Designing a nanobody against SpoVG

The site on the bacterial putative septation protein SpoVG poses a mixed chemical problem. Its strands and loops set arginines, histidines and acidic groups close to exposed hydrophobic side chains, so a binder has to cover greasy surface without stranding the charges beside it. Every structure and outcome here is a computed prediction, untested by experiment.

The target sequence is MQIRVKIHKVYENKGAMKAVASVTVDEAFVIHGVKLIETANGRFAAMPREVRKDKDGNEVHRDVCHPVSSSARKELEDALFEAFDEAVAQKAE

The starting nanobody is QVQLVESGGGLVQAGGSLRLSCAASGFDFGNSWMYWYRQAPGKEREWVAAIYPGVGYTEYADSVKGRFTISRDNAKNTVYLQMNSLKPEDTAVYYCYVDYYGPYWGQGTQVTVSA

Structure prediction before any mutation:
């Protein structure tokens, strides 16, 4: 799986949210609004989420998309983390 | 078949504490966001808290920040809501929720906070 990441914003004082990015998969699909979240225990790629109504009219959250295997999630996250680390290093110049 | 079973509700005085549990089964709990919602009489069901499967990441509605703590135990397939400094306006039925190829709710557990 080919993953390309574009970091749109790097945050310094927005709590656990460190970046917002677009992720291109296999040069074929782009996922906008992927966020890098980091806590003391590690970091992950948060998928874009939407609020929608369930069949009973309750407003609920759901991921718009998600990796369907642990290897796909790792590939996406590794690419996101690498792009973020590079963006941070360039700002530190 | 996704199942969510809440427990731990009850009657408590304002300023008190309760800990809710949600026992989960029938889905990939260890890789799913888990949520708490609540519904007061005559009101729409509202989001309370969310927890990501890893790294200790949590989110809270503004009305409960600093008072409520969501947590999970992946070994027990259980999510918790520690509710401190309870107020009468926290009175509601509390629901555990997951989206796992569609929305699933528990039956709810009643929390009643008296003045």
């Amino acid at each position: 799986m080919q993953i390309r990441v574009k970091i749109h914003k790097v945050y310094e004082n927005k709590g656990a949210m460190k970046a917002v990015a677009s992720v291109t998969v296999d040069e074929a699909f782009v996922i906008h609004g992927v966020k890098l979240i980091e806590t003391a225990n590690g970091r992950f790629a948060a998928m874009p989420r939407e609020v929608r109504k369930d069949k009973d009219g309750n407003e609920v959250h759901r991921d718009v998309c998600h990796p369907v295997s642990s290897s796909a999630r790792k590939e996406l996250e590794d690419a996101l983390f690498e792009a973020f680390d590079e963006a941070v290093a360039q700002k530190a110049e | 078949q996704v199942q969510l079973v809440e427990s731990g509700g009850g009657l408590v005085q304002a300023g008190g504490s309760l800990r809710l549990s949600c026992a989960a089964s029938g889905f990939d709990f260890g890789n799913s966001w888990m949520y708490w919602y609540r519904q007061a009489p005559g009101k729409e069901r509202e989001w309370v808290a969310a927890i990501y499967p890893g790294v200790g990441y949590t989110e809270y509605a503004d009305s409960v920040k600093g008072r409520f703590t969501i947590s999970r135990d992946n070994a027990k397939n259980t999510v918790y809501l520690q509710m401190n400094s309870l107020k009468p306006e926290d009175t509601a039925v509390y629901y555990c929720y997951v989206d796992y190829y569609g929305p699933y709710w528990g039956q709810g557990t009643q929390v009643t906070v008296s003045a």

Numbering runs sequentially along each chain, not by an antibody scheme. Each round alters the nanobody and is compared with the working design, the best so far.

Round 1 makes V55I in CDR2, where valine packs against target N41, G42, R43 and F44 and hydrogen-bonds to T39 through its backbone. The variant is expected to be a much weaker binder. It has no reliable modelled pose, leaving it unclear why one extra carbon matters here.

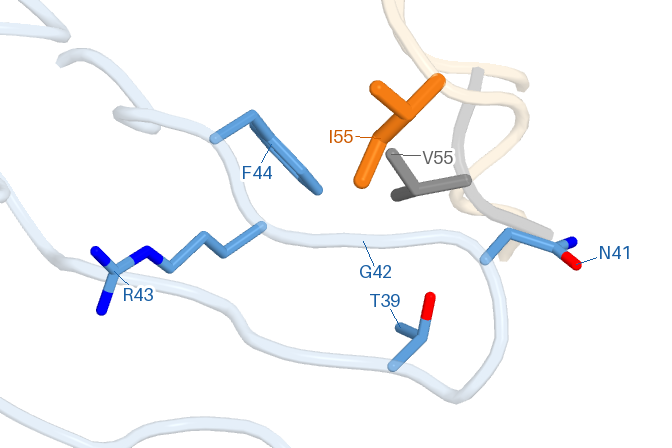
V55I beside target T39 and N41 to F44, with the old side chain gray, the new one orange and the target blue. Here and below, any dashes link polar atoms that lie close in one sampled model; the text follows the consensus of the predictions, so the two can differ.

Round 2 combines N31I in CDR1 with Y52W. The asparagine has no steady contact, and the tyrosine rests on target F44. The pair is predicted to be beneficial and enters the working design. I31 stays uninvolved, while W52 reaches both F44 and R73 on the target, although V55 loses R43. The broader ring may help by spanning a phenyl group and an arginine.

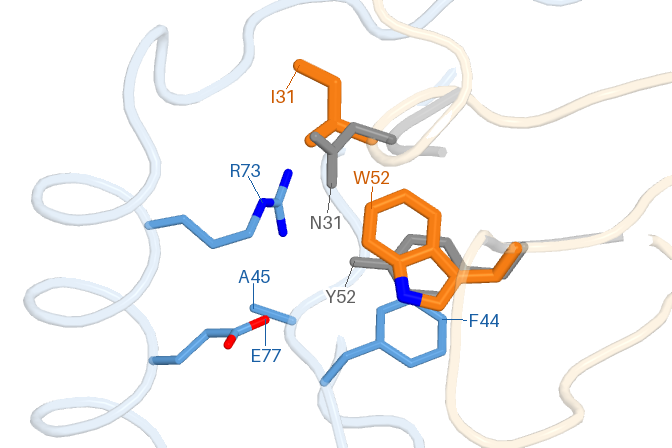
Y52W and N31I with target F44, A45, R73 and E77.

Round 3 tries W33E and Y57W. In CDR1, W33 lies against target F44 and R49 and hydrogen-bonds to D63, while Y57 in CDR2 covers A16, I37, T39 and F44. The prediction is strongly deleterious, with no credible pose. Glutamate near D63 could be repelled, or tryptophan could crowd the hydrophobic patch.

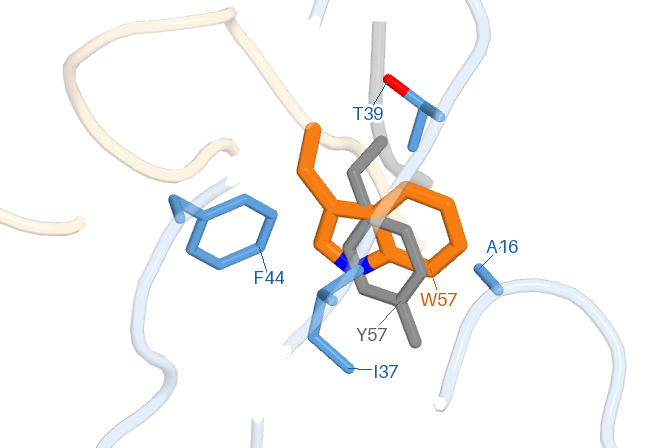
Y57W with target A16, I37, T39 and F44.

Round 4 alters CDR3 with Y97K and D99E. Y97 touches target V60 and hydrogen-bonds to the H61 backbone, and D99 packs against R62. A much weaker binder is expected. The complex cannot be placed confidently, but a lysine near target R62 might be unwelcome.

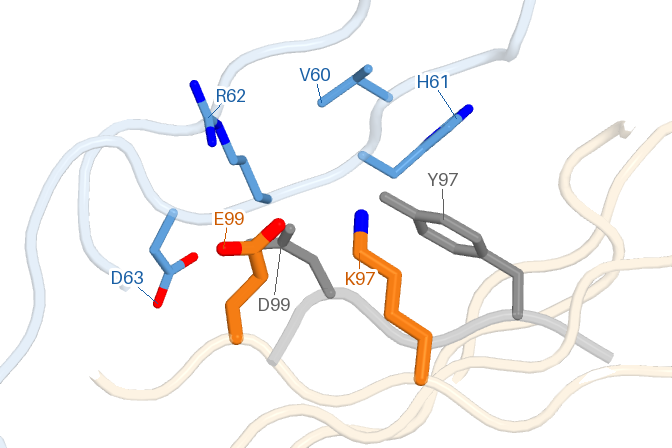
D99E and Y97K beside target V60 to D63.

Round 5 pairs Y35T with W52K. Y35, in CDR1, hydrogen-bonds to target R49 and leans on H61, while W52 spans F44 and R73. These substitutions are predicted to be highly deleterious, and no dependable pose emerges. Two rings disappear at once, and lysine would bring positive charge toward R73.

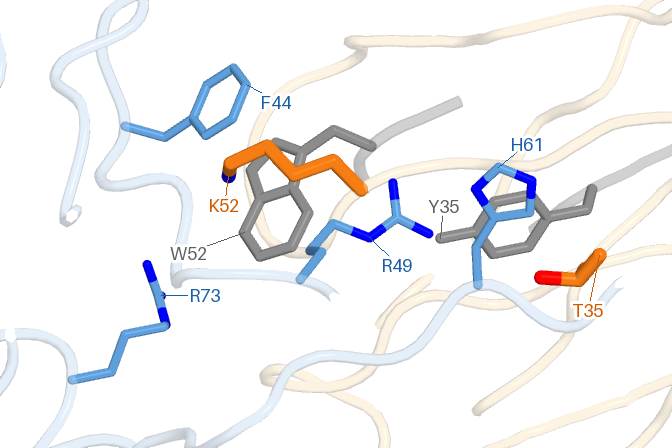
W52K and Y35T with target F44, R49, H61 and R73.

Round 6 removes two hydroxyls with Y35F and Y97F, from tyrosines that hydrogen-bond to target R49 and the H61 backbone, respectively. The result is expected to be a far weaker binder, without a settled pose. Keeping the rings is not enough, perhaps because at least one of these positions needs a polar group.

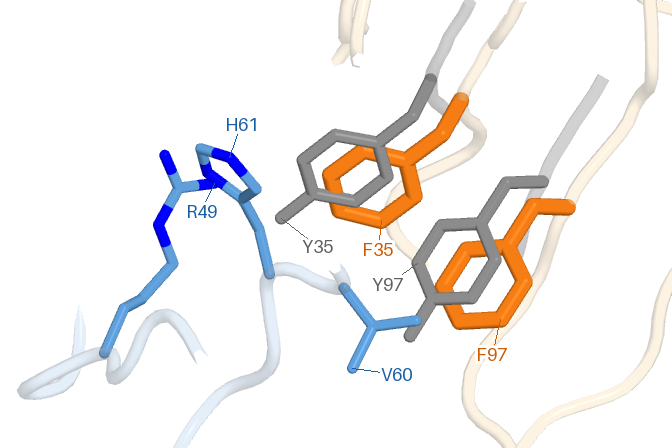
Y35F and Y97F with target R49, V60 and H61.

Round 7 brings W52I and Y97W, replacing the residues on target F44 and R73 and on V60 and H61. This is predicted to be strongly deleterious. With no trustworthy pose, lost reach at 52 and excess bulk at 97 are both possible causes.

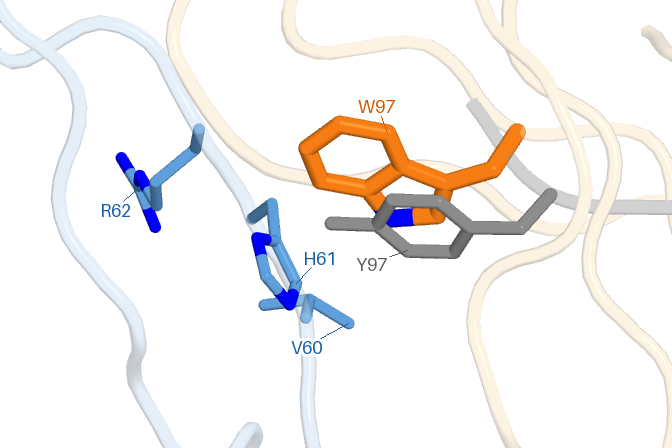
Y97W with target V60, H61 and R62.

Round 8 joins D28P in CDR1 with V55I. D28 has no stable contact, and V55 sits against target N41, G42 and F44 with its backbone bond to T39. The variant is expected to be a stronger binder and becomes the working design. I55 keeps the packing but loses that bond, P28 makes no lasting contact, and I31 now reaches target S70 and R73. Proline may steady CDR1. Since V55I fared so differently in round 1, its effect seems to depend on the surrounding sequence.

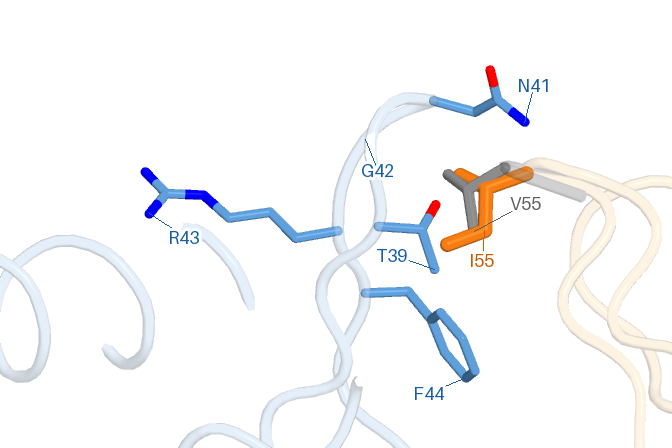
V55I with target T39, N41, G42, R43 and F44.

Round 9 makes Y97N alone, replacing the tyrosine that meets target V60 and the H61 backbone. It is predicted to be highly beneficial and is carried forward. N97 has no steady contact, but the framework rearranges. Binder E44 trades a salt bridge with target K53 for packing on G57, and binder R45 forms a backbone-to-backbone hydrogen bond with target E59. This comes despite binder E46 nearing that same acid, Y37 losing one bond to target H61 and W105 leaving V60. A smaller polar residue may let the framework settle against the target strand, which lysine, phenylalanine and tryptophan might not allow.

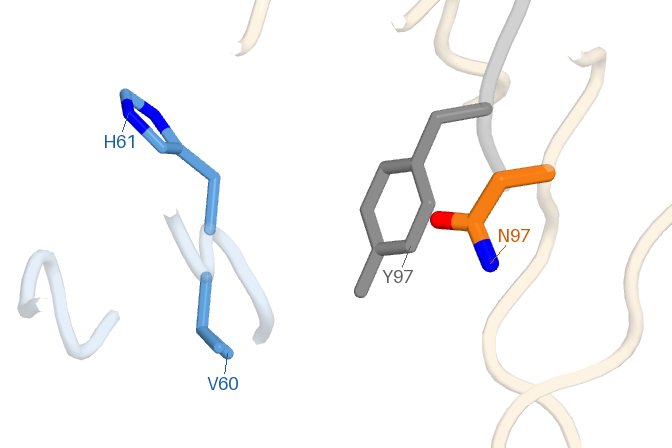
Y97N with target V60 and H61.

Round 10 tests I31R and D99Y, where isoleucine touches target S70 and R73 and aspartate touches R62. The expectation is a much weaker binder, and its pose is unresolved. Both changes plausibly worsen the charge balance, adding a cation near R73 and removing an anion near R62.

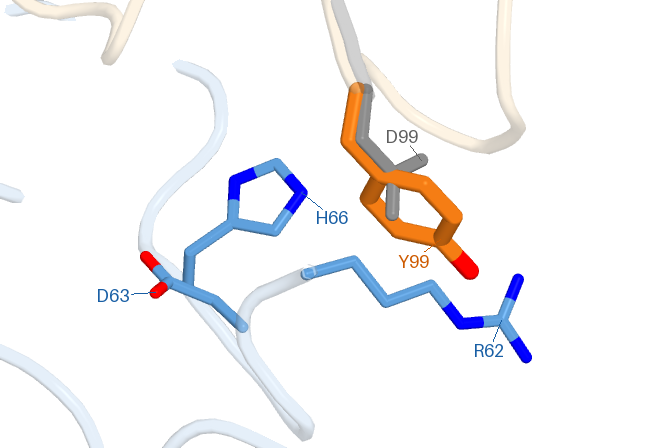
D99Y, overlaid on the earlier design's pose, with target R62, D63 and H66.

Round 11 makes I31L and Y35A. I31 rests on target S70 and R73, and Y35 by now only packs on H61. Together they are predicted to be strongly deleterious. L31 touches target S69 and S70, and A35 loses contact. Binder W33 shifts from F44 to H61, and W52 from R73 to R49, suggesting that the space left by tyrosine draws the other rings out of place.

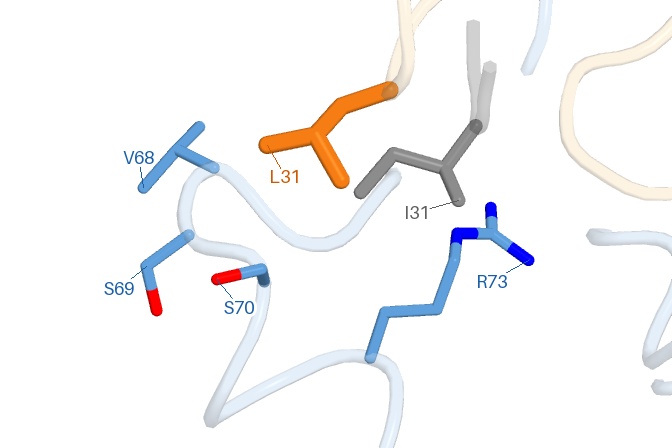
I31L with target V68, S69, S70 and R73.

Round 12 introduces W33Q and D99Q, replacing the tryptophan on target F44, R49 and D63 and the aspartate on R62. The variant is expected to be a far weaker binder. Q99 still meets R62, but Q33 only grazes D63, and W52 loses R73. New contacts from I31 apparently cannot make up for the missing ring, the missing charge or both.

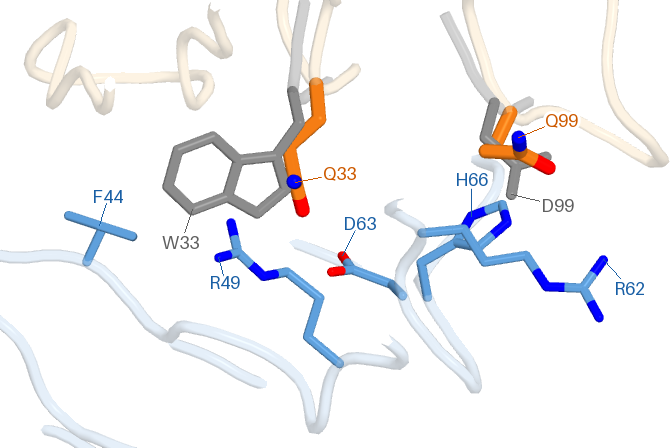
D99Q and W33Q with target F44, R49, R62, D63 and H66.

Round 13 combines I31Y with G54P in CDR2. The isoleucine contacts target S70 and R73, while the glycine has no regular partner. The outcome is predicted to be deleterious. Y31 keeps only S70, P54 gains nothing, and binder Y100 loses its hold on target H66 and V68. A bulky ring or a stiffened loop may displace the neighboring contacts.

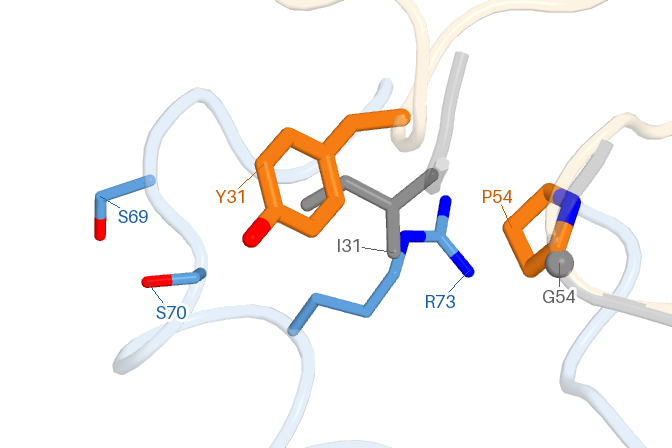
I31Y and G54P with target S69, S70 and R73.

Round 14 tries I55H and E59W in CDR2. I55 packs on target N41, G42 and F44, and binder E59 forms a salt bridge with target R49. A much weaker binder is expected, with no convincing pose. Losing the ion pair could explain it, as could putting a polar ring against F44.

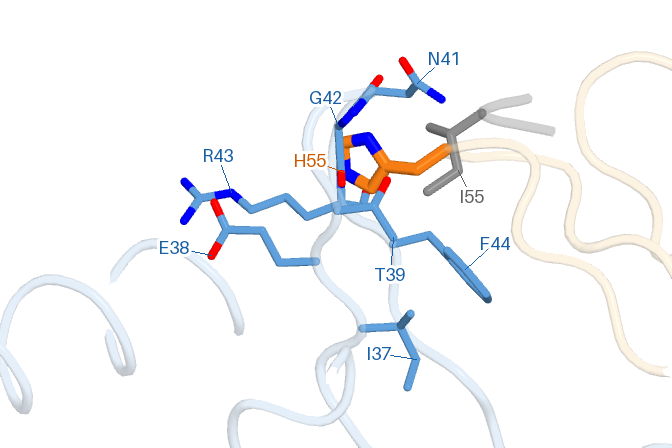
I55H, overlaid on the earlier design's pose, with target I37 to T39 and N41 to F44.

Round 15 makes D99E and Y100Q in CDR3. D99 touches target R62, while Y100 packs on V68 and hydrogen-bonds to its backbone and to H66. The pair is predicted to be highly deleterious. E99 retains R62, but Q100 merely rests on H66, and binder Y57 loses target T39. The lost hold on V68 is a likely contributor, though the longer acid may also matter.

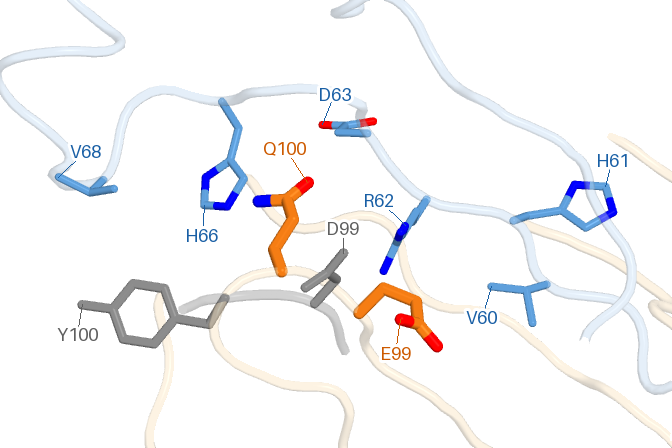
Y100Q and D99E with target V60 to D63, H66 and V68.

Round 16 makes W52Y alone, restoring tyrosine where tryptophan spans target F44 and R73. This is expected to be a weaker binder. Y52 keeps both contacts and adds hydrogen bonds to target R73 and E77, while binder Y100 loses its bond to the V68 backbone. The broader ring may be worth more than exposed hydrogen bonds, which must compete with water.

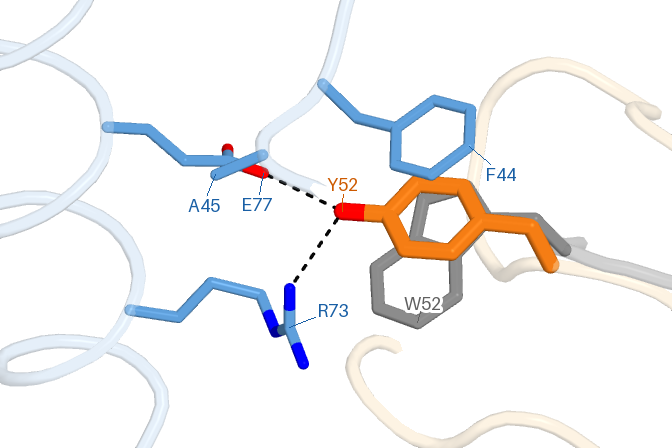
W52Y with target F44, A45, R73 and E77.

Round 17 pairs Y35D with E59D, changing the binder's ring on target H61 and its salt bridge partner for R49. The substitutions are predicted to be strongly deleterious, and the pose is uncertain. Aspartate may be too short to fill either role.

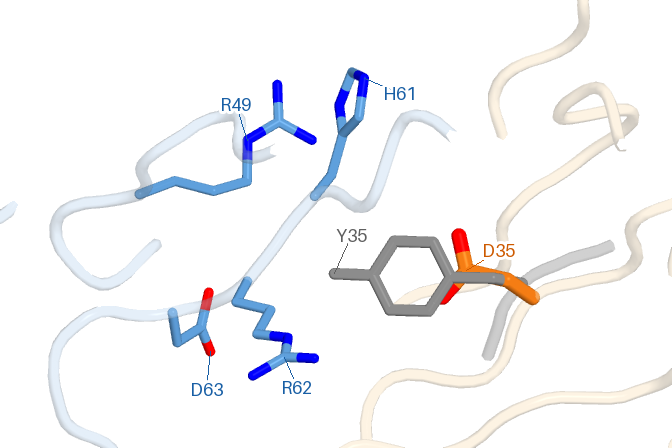
Y35D with target R49, H61, R62 and D63.

The best design overall comes from round 9 and carries D28P, N31I, Y52W, V55I and Y97N. It has a confidently modelled interface and is expected to be a much stronger binder than the start.

Its sequence is QVQLVESGGGLVQAGGSLRLSCAASGFPFGISWMYWYRQAPGKEREWVAAIWPGIGYTEYADSVKGRFTISRDNAKNTVYLQMNSLKPEDTAVYYCNVDYYGPYWGQGTQVTVSA

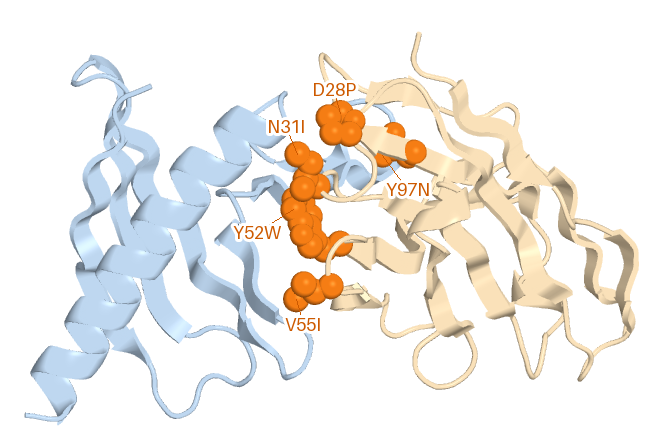
The final complex, with the target pale blue, the binder pale orange and side chains that differ from the start as orange spheres.

For this target, the predictions favor aromatic and aliphatic cover around its F44, supplied by binder W33, W52, I55 and Y57, with W52 and I31 also meeting target R73. They favor keeping binder E59 opposite target R49, D99 by R62, Y35 on H61 and Y100 on V68. Position 97 does best as a small polar residue, with framework Y37, R45 and W47 lying along target N58 to H61.

The predictions discourage shrinking the contacting rings, removing or resizing those two acids, and placing positive charges near the target's arginines. Most of that evidence comes from paired substitutions, so the firmest single-position preferences are tryptophan over tyrosine at 52 and asparagine over tyrosine at 97.